Nanobody variants against COX assembly mitochondrial protein

The target is COX assembly mitochondrial protein from Saccharomycetales: MSYRKEYDGVDLPTNPNMPVWVLTPKEEQVIFERWRAKTFARCDSLIKAYVECSNSYENPIDAMKKCEEANQRSLGCVAKYQTMEYLDQERDILIAEKKVKQKAYREKLKQAQAAKEV

The starting nanobody, numbered sequentially and not by an antibody scheme: EVKLVESGGGLVQPGGSLRLSCAASGFISGLLITGWYRQTPGKQRDLVADIFLGDFTNYGDSVKGRFTISRDNTKNTVYLQMNSLKPEDTAVYYCARYLYVSGRRLTYWGQGTQVTVSS

In silico complex, binder last:
Amino acid sequence: MSYRKEYDGVDLPTNPNMPVWVLTPKEEQVIFERWRAKTFARCDSLIKAYVECSNSYENPIDAMKKCEEANQRSLGCVAKYQTMEYLDQERDILIAEKKVKQKAYREKLKQAQAAKEV
Amino acid sequence: EVKLVESGGGLVQPGGSLRLSCAASGFISGLLITGWYRQTPGKQRDLVADIFLGDFTNYGDSVKGRFTISRDNTKNTVYLQMNSLKPEDTAVYYCARYLYVSGRRLTYWGQGTQVTVSS
């Protein structure tokens, strides 16, 4: 399954009576998966270079020795982005998405109730 | 190229414990996420737990609080401590190592180890 579909098609549960910052286990998992996917995406060119280097050697010991510099560059990039600060950014993004969905849902409820009272 | 060897499976009574080990040989990179998946006949492999660089962990909902994933980088080994085992935990457990490149997941699987929980 493509990791990208979790970004585009996730239909998150929304309770209009719950504060948006109260997260379900599924929502926490979405935040974690987005965070991890973006970390790899930000470092994709370095990771790709490492994988290509590693694949050019049949002997794994040779791959480890010959591709050490590429590996260290990739690890440095991942360590730069795999942080709580970036995880918190993903949390904020999901909360903003929930706010928009809750607001739209409440507006539809108001419109539906007004239509019935006429 | 990457060889994963699982061990520690077996038969255990409900409420018991097992510790699975996944040792890797071949190219070794801190970029690889290591995870445990499980499969029952006729079903897809489900995530049990994985561990990422910096010891960030992720757990399936049904195992949270009962299972713990950990690693020993000096032995290039990842462990799954399984406590309070239930019959529904019965499955073949697979070690997997994977990373994401250009939006795709590259995965290396082990052969699997049977875990059976029965009274």

All structures and binding changes here are computed, and none is confirmed by measurement.

The first variant combines L31->D in CDR1 with F52->L in CDR2. Binder L31 rests against target I47, Y50, S74 and L75, and binder F52 against target R36, F40, V78 and Q82. Predicted binding is greatly weakened relative to the start, which remains the running best. The variant has no reliable pose. Burying a carboxylate among mostly nonpolar side chains is a likely cost, although the replacements cannot be judged separately.

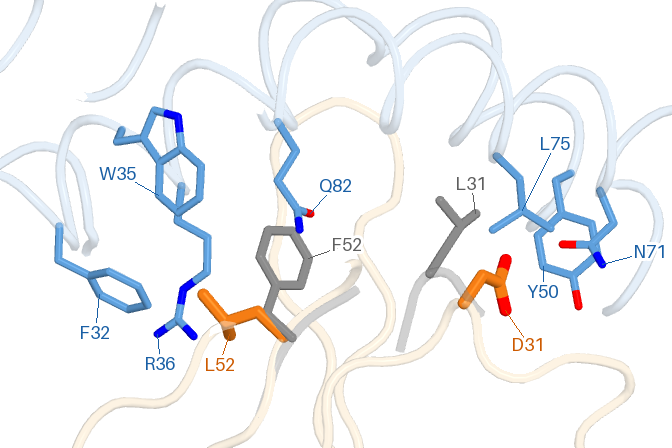
L31->D and F52->L on the earlier pose, with old side chains gray, new ones orange, and target F32, W35, R36, Y50, N71, L75 and Q82 blue. Dashes in these pictures mark polar contacts in a single prediction; some don't hold up in repeat predictions, and the text doesn't count them.

Y100->M and V101->K change neighboring CDR3 residues that touch target F40 and K48, respectively. Bearing these replacements, the binder is predicted to bind much less strongly than the running best. Its placement is uncertain, so new contacts cannot be read. The added lysine may be repelled by target K48, and methionine may cover F40 less well than a ring does.

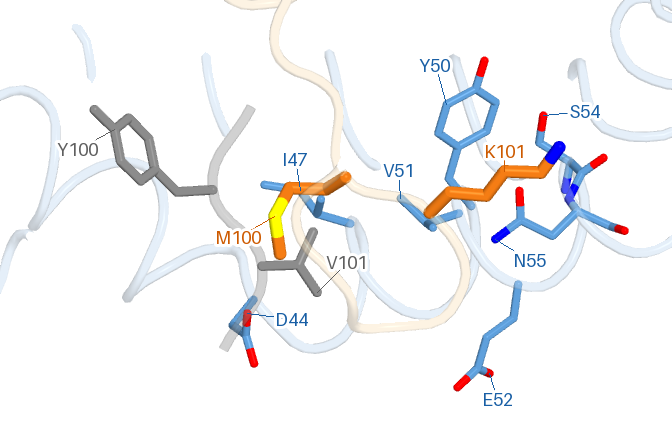
Y100->M and V101->K laid onto the earlier pose, with target D44, I47, Y50 and V51.

G30->P alters a CDR1 glycine that grazes target L75, and L99->R a CDR3 leucine lying against target F40. In terms of predicted binding, the pair makes the binder far inferior to the running best. No dependable complex emerges. Proline could restrict the loop's backbone, while arginine could bring charge to a surface better suited to hydrocarbon.

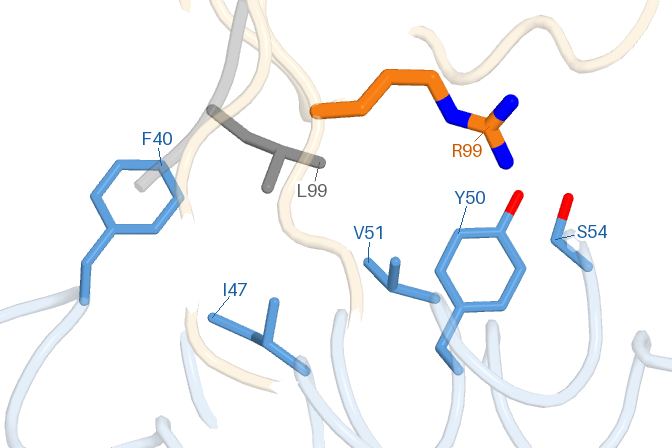
L99->R laid onto the earlier pose, with target F40, I47, Y50, V51 and S54.

L53->F and N58->S both fall in CDR2. Binder L53 contacts target L75 and V78 and makes a backbone hydrogen bond to Q82, while binder N58 touches target F32 and hydrogen-bonds to E33. Predicted binding is about unchanged, and the start is retained. The phenylalanine keeps the leucine's contacts and extends over target A79 and Q82, but the serine only brushes target R36. A gain and a loss may cancel, or neither may matter much.

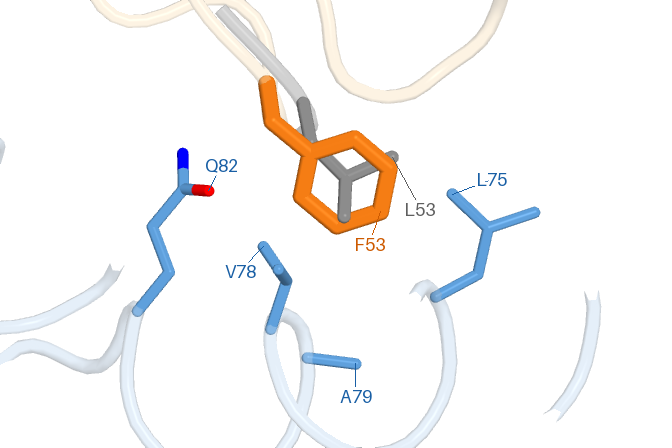
L53->F with target L75, V78, A79 and Q82.

F52->D, on its own, replaces the binder ring that meets target R36, F40, V78 and Q82. With this replacement, the binder is expected to bind about as strongly as the running best, which stays in place. The aspartate forms a salt bridge with target R36 and a hydrogen bond to Q82. Nearby contacts rearrange: binder F56 gains a backbone hydrogen bond to target R36, and binder L53 loses its bond to target Q82. The new polar interactions plausibly compensate for the lost nonpolar contact.

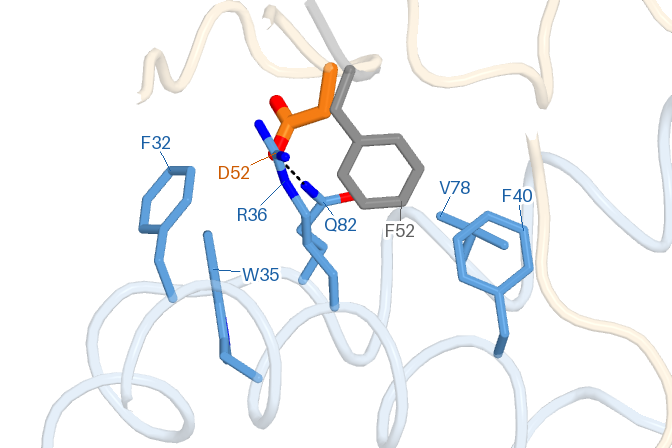
F52->D with target F32, W35, R36, F40, V78 and Q82.

V101->L lengthens a CDR3 side chain that touches only target K48. For binding, it presumably makes the binder superior to the running best, and it is carried forward. The leucine keeps target K48 and also reaches I47 and V51. Its extra carbon probably lets it cover a nonpolar stretch of helix beyond the reach of valine.

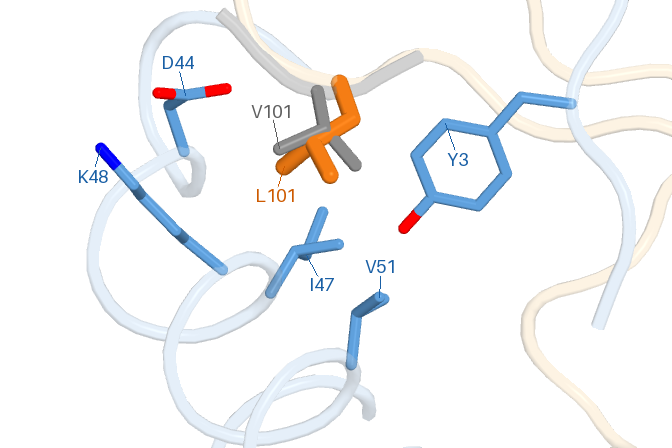
V101->L with target Y3, D44, I47, K48 and V51.

The next variant pairs F27->Q in CDR1 with L106->I in CDR3. In the running best, binder F27 only skims target M64, and binder L106 has no persistent contact. Predicted binding improves, and both replacements are kept. The pose shifts, with binder Q27 lying against target S54 and A63, making a backbone hydrogen bond to S54, and bonding to the backbone of target Y57 and E58. Binder I28 now reaches target V51, binder Y100 reaches target A37, and binder Y98 hydrogen-bonds to target R36. Since binder I106 still lacks a steady partner, the polar glutamine offers the more visible explanation, but neither replacement is isolated.

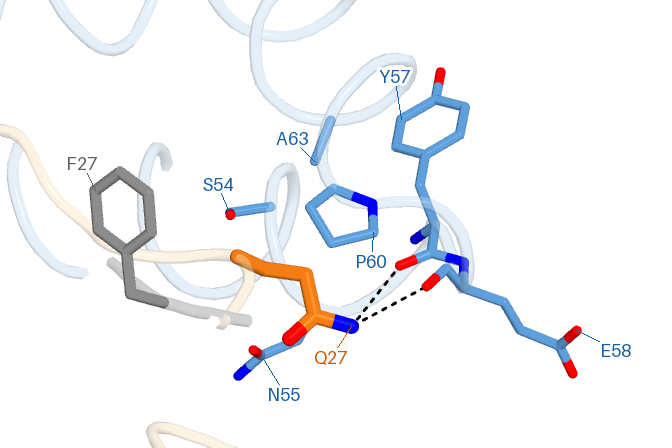
F27->Q with the old binder laid onto the new pose, showing target S54, N55, Y57, E58, P60 and A63.

N58->S and R105->S shorten a CDR2 residue touching target F32 and a CDR3 residue in faint contact with target E6. Bearing both, the binder is predicted to bind far less strongly than the running best. Binder S58 still meets target F32, binder S105 has no stable partner, and binder Q27 loses its bond to the backbone of target E58. Removing the arginine may reduce electrostatic attraction, but these modest contact changes do not explain so large a drop.

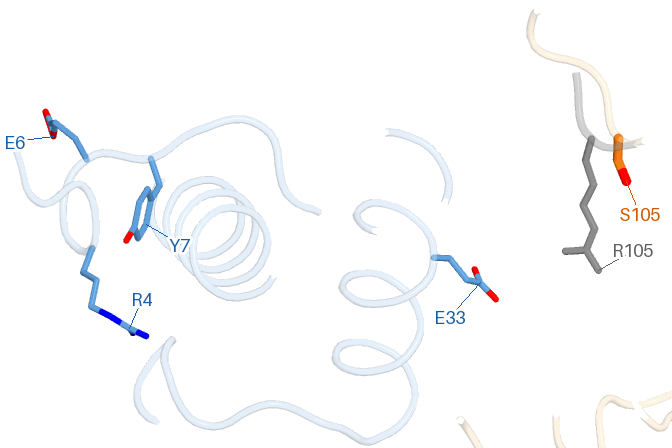
R105->S with target R4, E6, Y7 and E33.

I33->D changes a CDR1 residue seated against target R36 and F40, and N58->I changes the residue beside target F32. In modelled binding, the variant is inferior to the running best. Both positions keep their partners, and the aspartate adds a salt bridge to target R36. However, binder F52 leaves target F40 and V78 and gains W35. The cost of partly burying a charge and disturbing that ring may outweigh the bridge, though the isoleucine could also contribute.

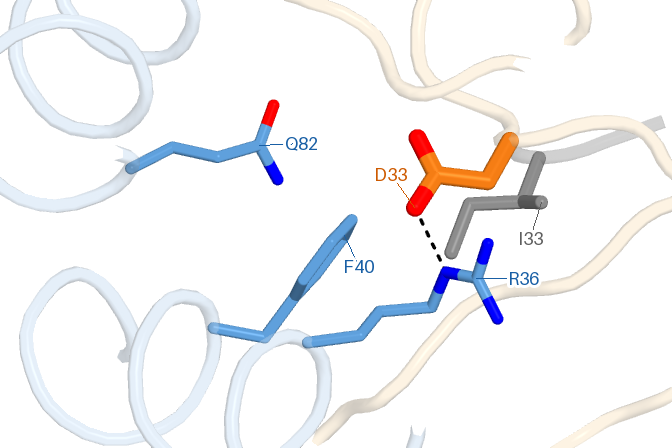
I33->D with target R36, F40 and Q82.

G103->H and R105->T alter CDR3 residues that lightly touch target R4 and E6, respectively. Predicted binding is sharply weakened relative to the running best. The pose moves, the histidine finds no lasting contact, the threonine just grazes target M1, and binder Q27 loses its bond to target E58. The loop may depend on glycine's flexibility or arginine's charge. Both variants lacking binder R105 fare badly, but each carries a second replacement.

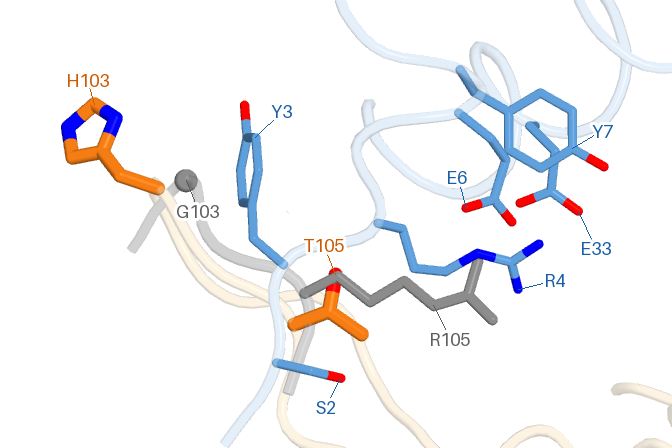
R105->T and G103->H with target S2, Y3, R4, E6, Y7 and E33.

N58->H comes with S102->N in CDR3. Binder N58 touches target F32, while binder S102 hydrogen-bonds to target D44 through both backbone and side chain. With these replacements, the binder is expected to bind less strongly than the running best. The histidine stays against target F32. The asparagine keeps the backbone bond to target D44 but directs its side chain to target K48, and the bond from binder Q27 to target E58 is again lost. Serine's short hydroxyl may suit the aspartate better than a longer amide does.

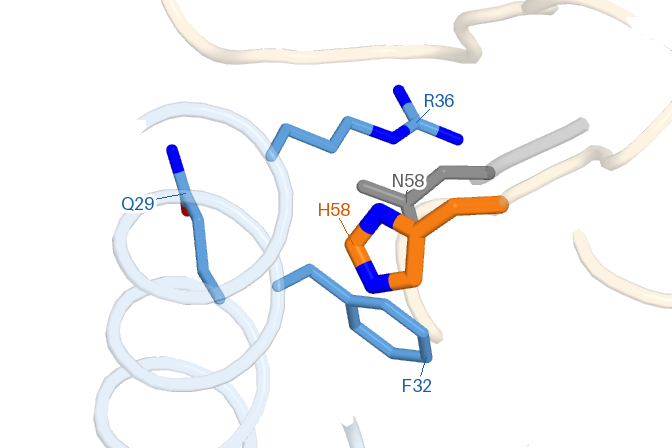
N58->H with target Q29, F32 and R36.

I28->Y in CDR1 and L99->F in CDR3 put rings at positions that touch target V51 and F40, respectively. In terms of predicted binding, they make the binder superior to the running best, and both are carried forward. The tyrosine lies across target Y50, V51 and S54 and hydrogen-bonds to N55, while the phenylalanine spans target F40, I47 and V51. Binder Q27 gives up its packing against target S54 and its bonds to Y57 and E58. Broader coverage of the helix face apparently more than repays that loss.

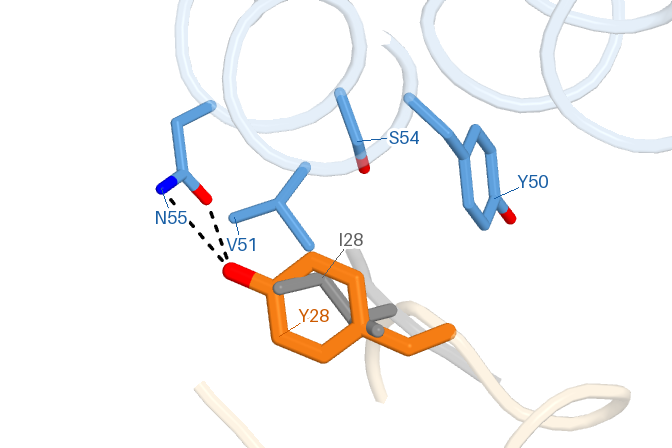
I28->Y with target Y50, V51, S54 and N55.

Y28->E and F52->E exchange rings for acids. Binder Y28 engages target Y50, V51, S54 and N55, and binder F52 now contacts target F40, V78 and Q82. Computed binding is much weaker than that of the running best. Binder E28 holds no steady contact, whereas binder E52 meets target F32, forms a salt bridge with R36 and hydrogen-bonds to Q82. Since aspartate at binder position 52 is tolerated in the starting design, losing the tyrosine seems the likelier cause, although both the acid and the background differ here.

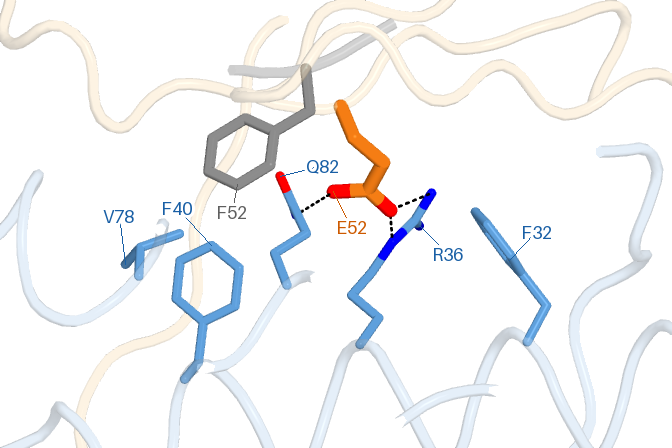
F52->E with target F32, R36, F40, V78 and Q82.

I33->F enlarges the binder residue against target R36 and F40, and N58->L makes the one beside target F32 nonpolar. Bearing this pair, the binder is predicted to bind much less strongly than the running best. The phenylalanine adds target Q82, and the leucine adds target E28 and Q29. Meanwhile, binder F52 moves from target F40 and V78 toward W35 and R36, and binder L31 loses target I47. The added ring may crowd its neighbors out of more useful contacts.

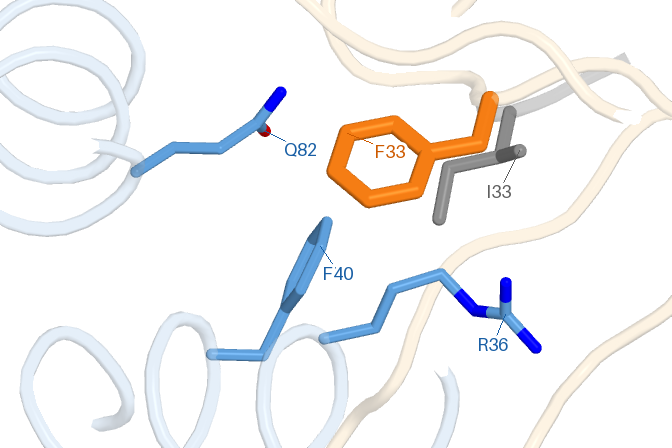
I33->F with target R36, F40 and Q82.

Y100->L and S102->I replace the CDR3 tyrosine covering target R36, A37 and F40 and the serine bonded to target D44. For binding, they presumably leave the binder far inferior to the running best. The variant cannot be placed with confidence. Isoleucine has no hydroxyl to offer the aspartate and leucine lacks the tyrosine's broad face, so either could be responsible.

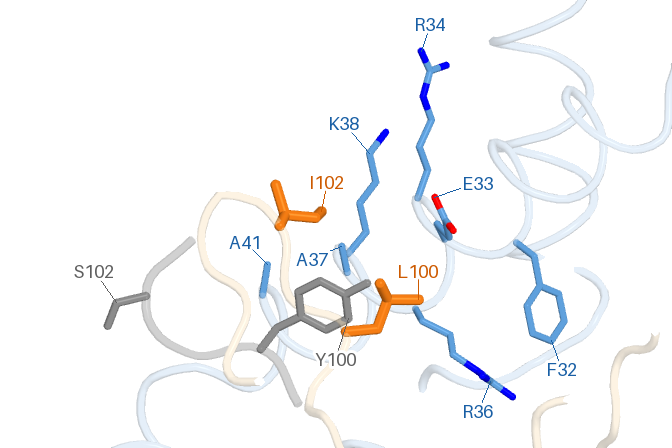
Y100->L and S102->I laid onto the earlier pose, with target F32, E33, R36, A37 and A41.

Y28->I and F99->A shrink two binder side chains, the first touching target Y50, V51, S54 and N55 and the second target F40, I47 and V51. Predicted binding falls far below that of the running best. The isoleucine retains only target Y50 and V51, and the alanine only F40. This supports the inference that the two rings, taken together, earn their place by covering this helix.

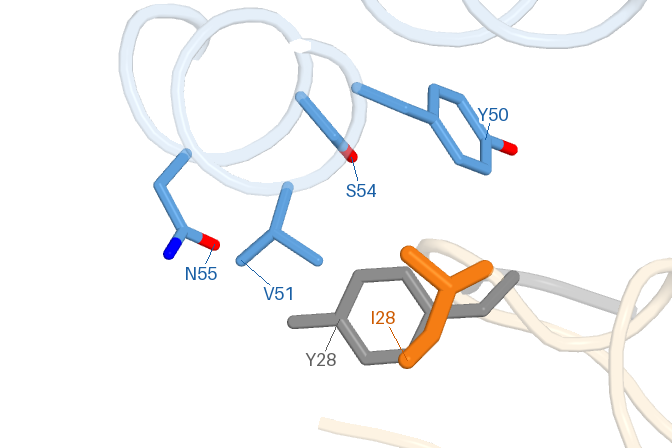
Y28->I with target Y50, V51, S54 and N55.

L101->F and S102->T add bulk where binder L101 meets target I47, K48 and V51 and binder S102 bonds to target D44. So changed, the binder is expected to bind less strongly than the running best. The phenylalanine reaches the same residues as leucine, and the threonine keeps only the backbone bond to target D44. Binder Y100 gains a hydrogen bond to target E33, which apparently does not make up for the lost side-chain bond or a possibly poorer fit of the ring.

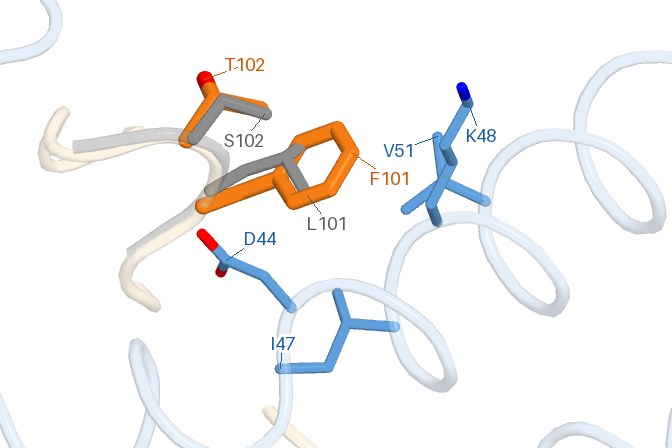
L101->F and S102->T with target D44, I47, K48 and V51.

Y28->T removes the ring beside target Y50, V51, S54 and N55, while F52->Y adds a hydroxyl to the ring against target F40, V78 and Q82. In terms of modelled binding, the variant is inferior to the running best. The threonine merely brushes target Y50 and M64. The new tyrosine contacts target W35, R36 and Q82 and hydrogen-bonds to R36, leaving F40 and V78. Lost nonpolar contact at either position could account for the decline.

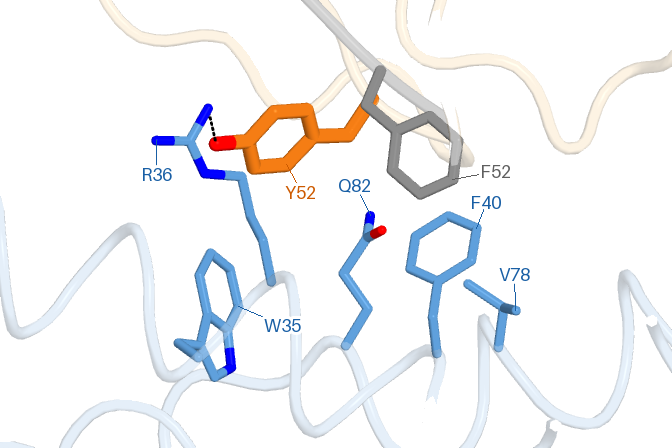
F52->Y with target W35, R36, F40, V78 and Q82.

F52->M alone puts a flexible chain in place of the ring touching target F40, V78 and Q82. Predicted binding is weakened relative to the running best. The methionine contacts target R36 and Q82. Like aspartate at this position, it gives up target F40 and V78, but it cannot form a salt bridge in return, which may explain the different outcomes.

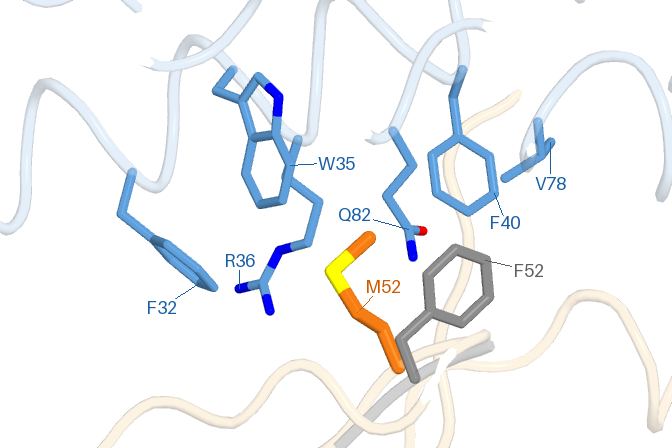
F52->M with target F32, W35, R36, F40, V78 and Q82.

The best design overall carries F27->Q, I28->Y, L99->F, V101->L and L106->I: EVKLVESGGGLVQPGGSLRLSCAASGQYSGLLITGWYRQTPGKQRDLVADIFLGDFTNYGDSVKGRFTISRDNTKNTVYLQMNSLKPEDTAVYYCARYFYLSGRRITYWGQGTQVTVSS

It is predicted to bind far better than the start, and its modelled interface is moderately confident.

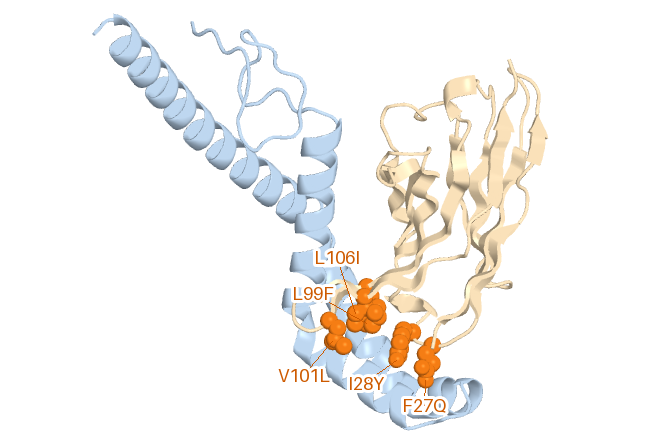
The whole final complex, with the target pale blue, the binder pale orange and side chains that differ from the start as orange spheres.

The predictions favor broad nonpolar coverage of the helical surface formed by target F40, I47, Y50 and V51. Leucine at binder position 101 has the clearest support, because its gain comes from a single replacement. Tyrosine at binder position 28 and phenylalanine at 99 are favored as a pair, with the tyrosine also bonding to target N55. Binder L31, I33 and Y100 extend this coverage. At binder position 52, phenylalanine reaches target F40 and V78 and is preferred to methionine, while aspartate matches it in the starting design.

Around that surface, the favored design keeps an acid at binder position 50 for a salt bridge to target R36, a small hydroxyl at 102 for target D44, and a backbone bond from binder L53 to target Q82. Glutamine at binder position 27 bonds to target S54, though its benefit is not separated from that of L106->I.

The predictions argue against charge at binder positions 28, 31, 33, 99 and 101, smaller side chains at 28, 99 and 100, and added bulk at 33 and 102. They also favor leaving binder G30, G103 and R105 alone, although these make little direct contact. These cautions all come from paired replacements, so they apply more firmly to the combinations tried than to any one position.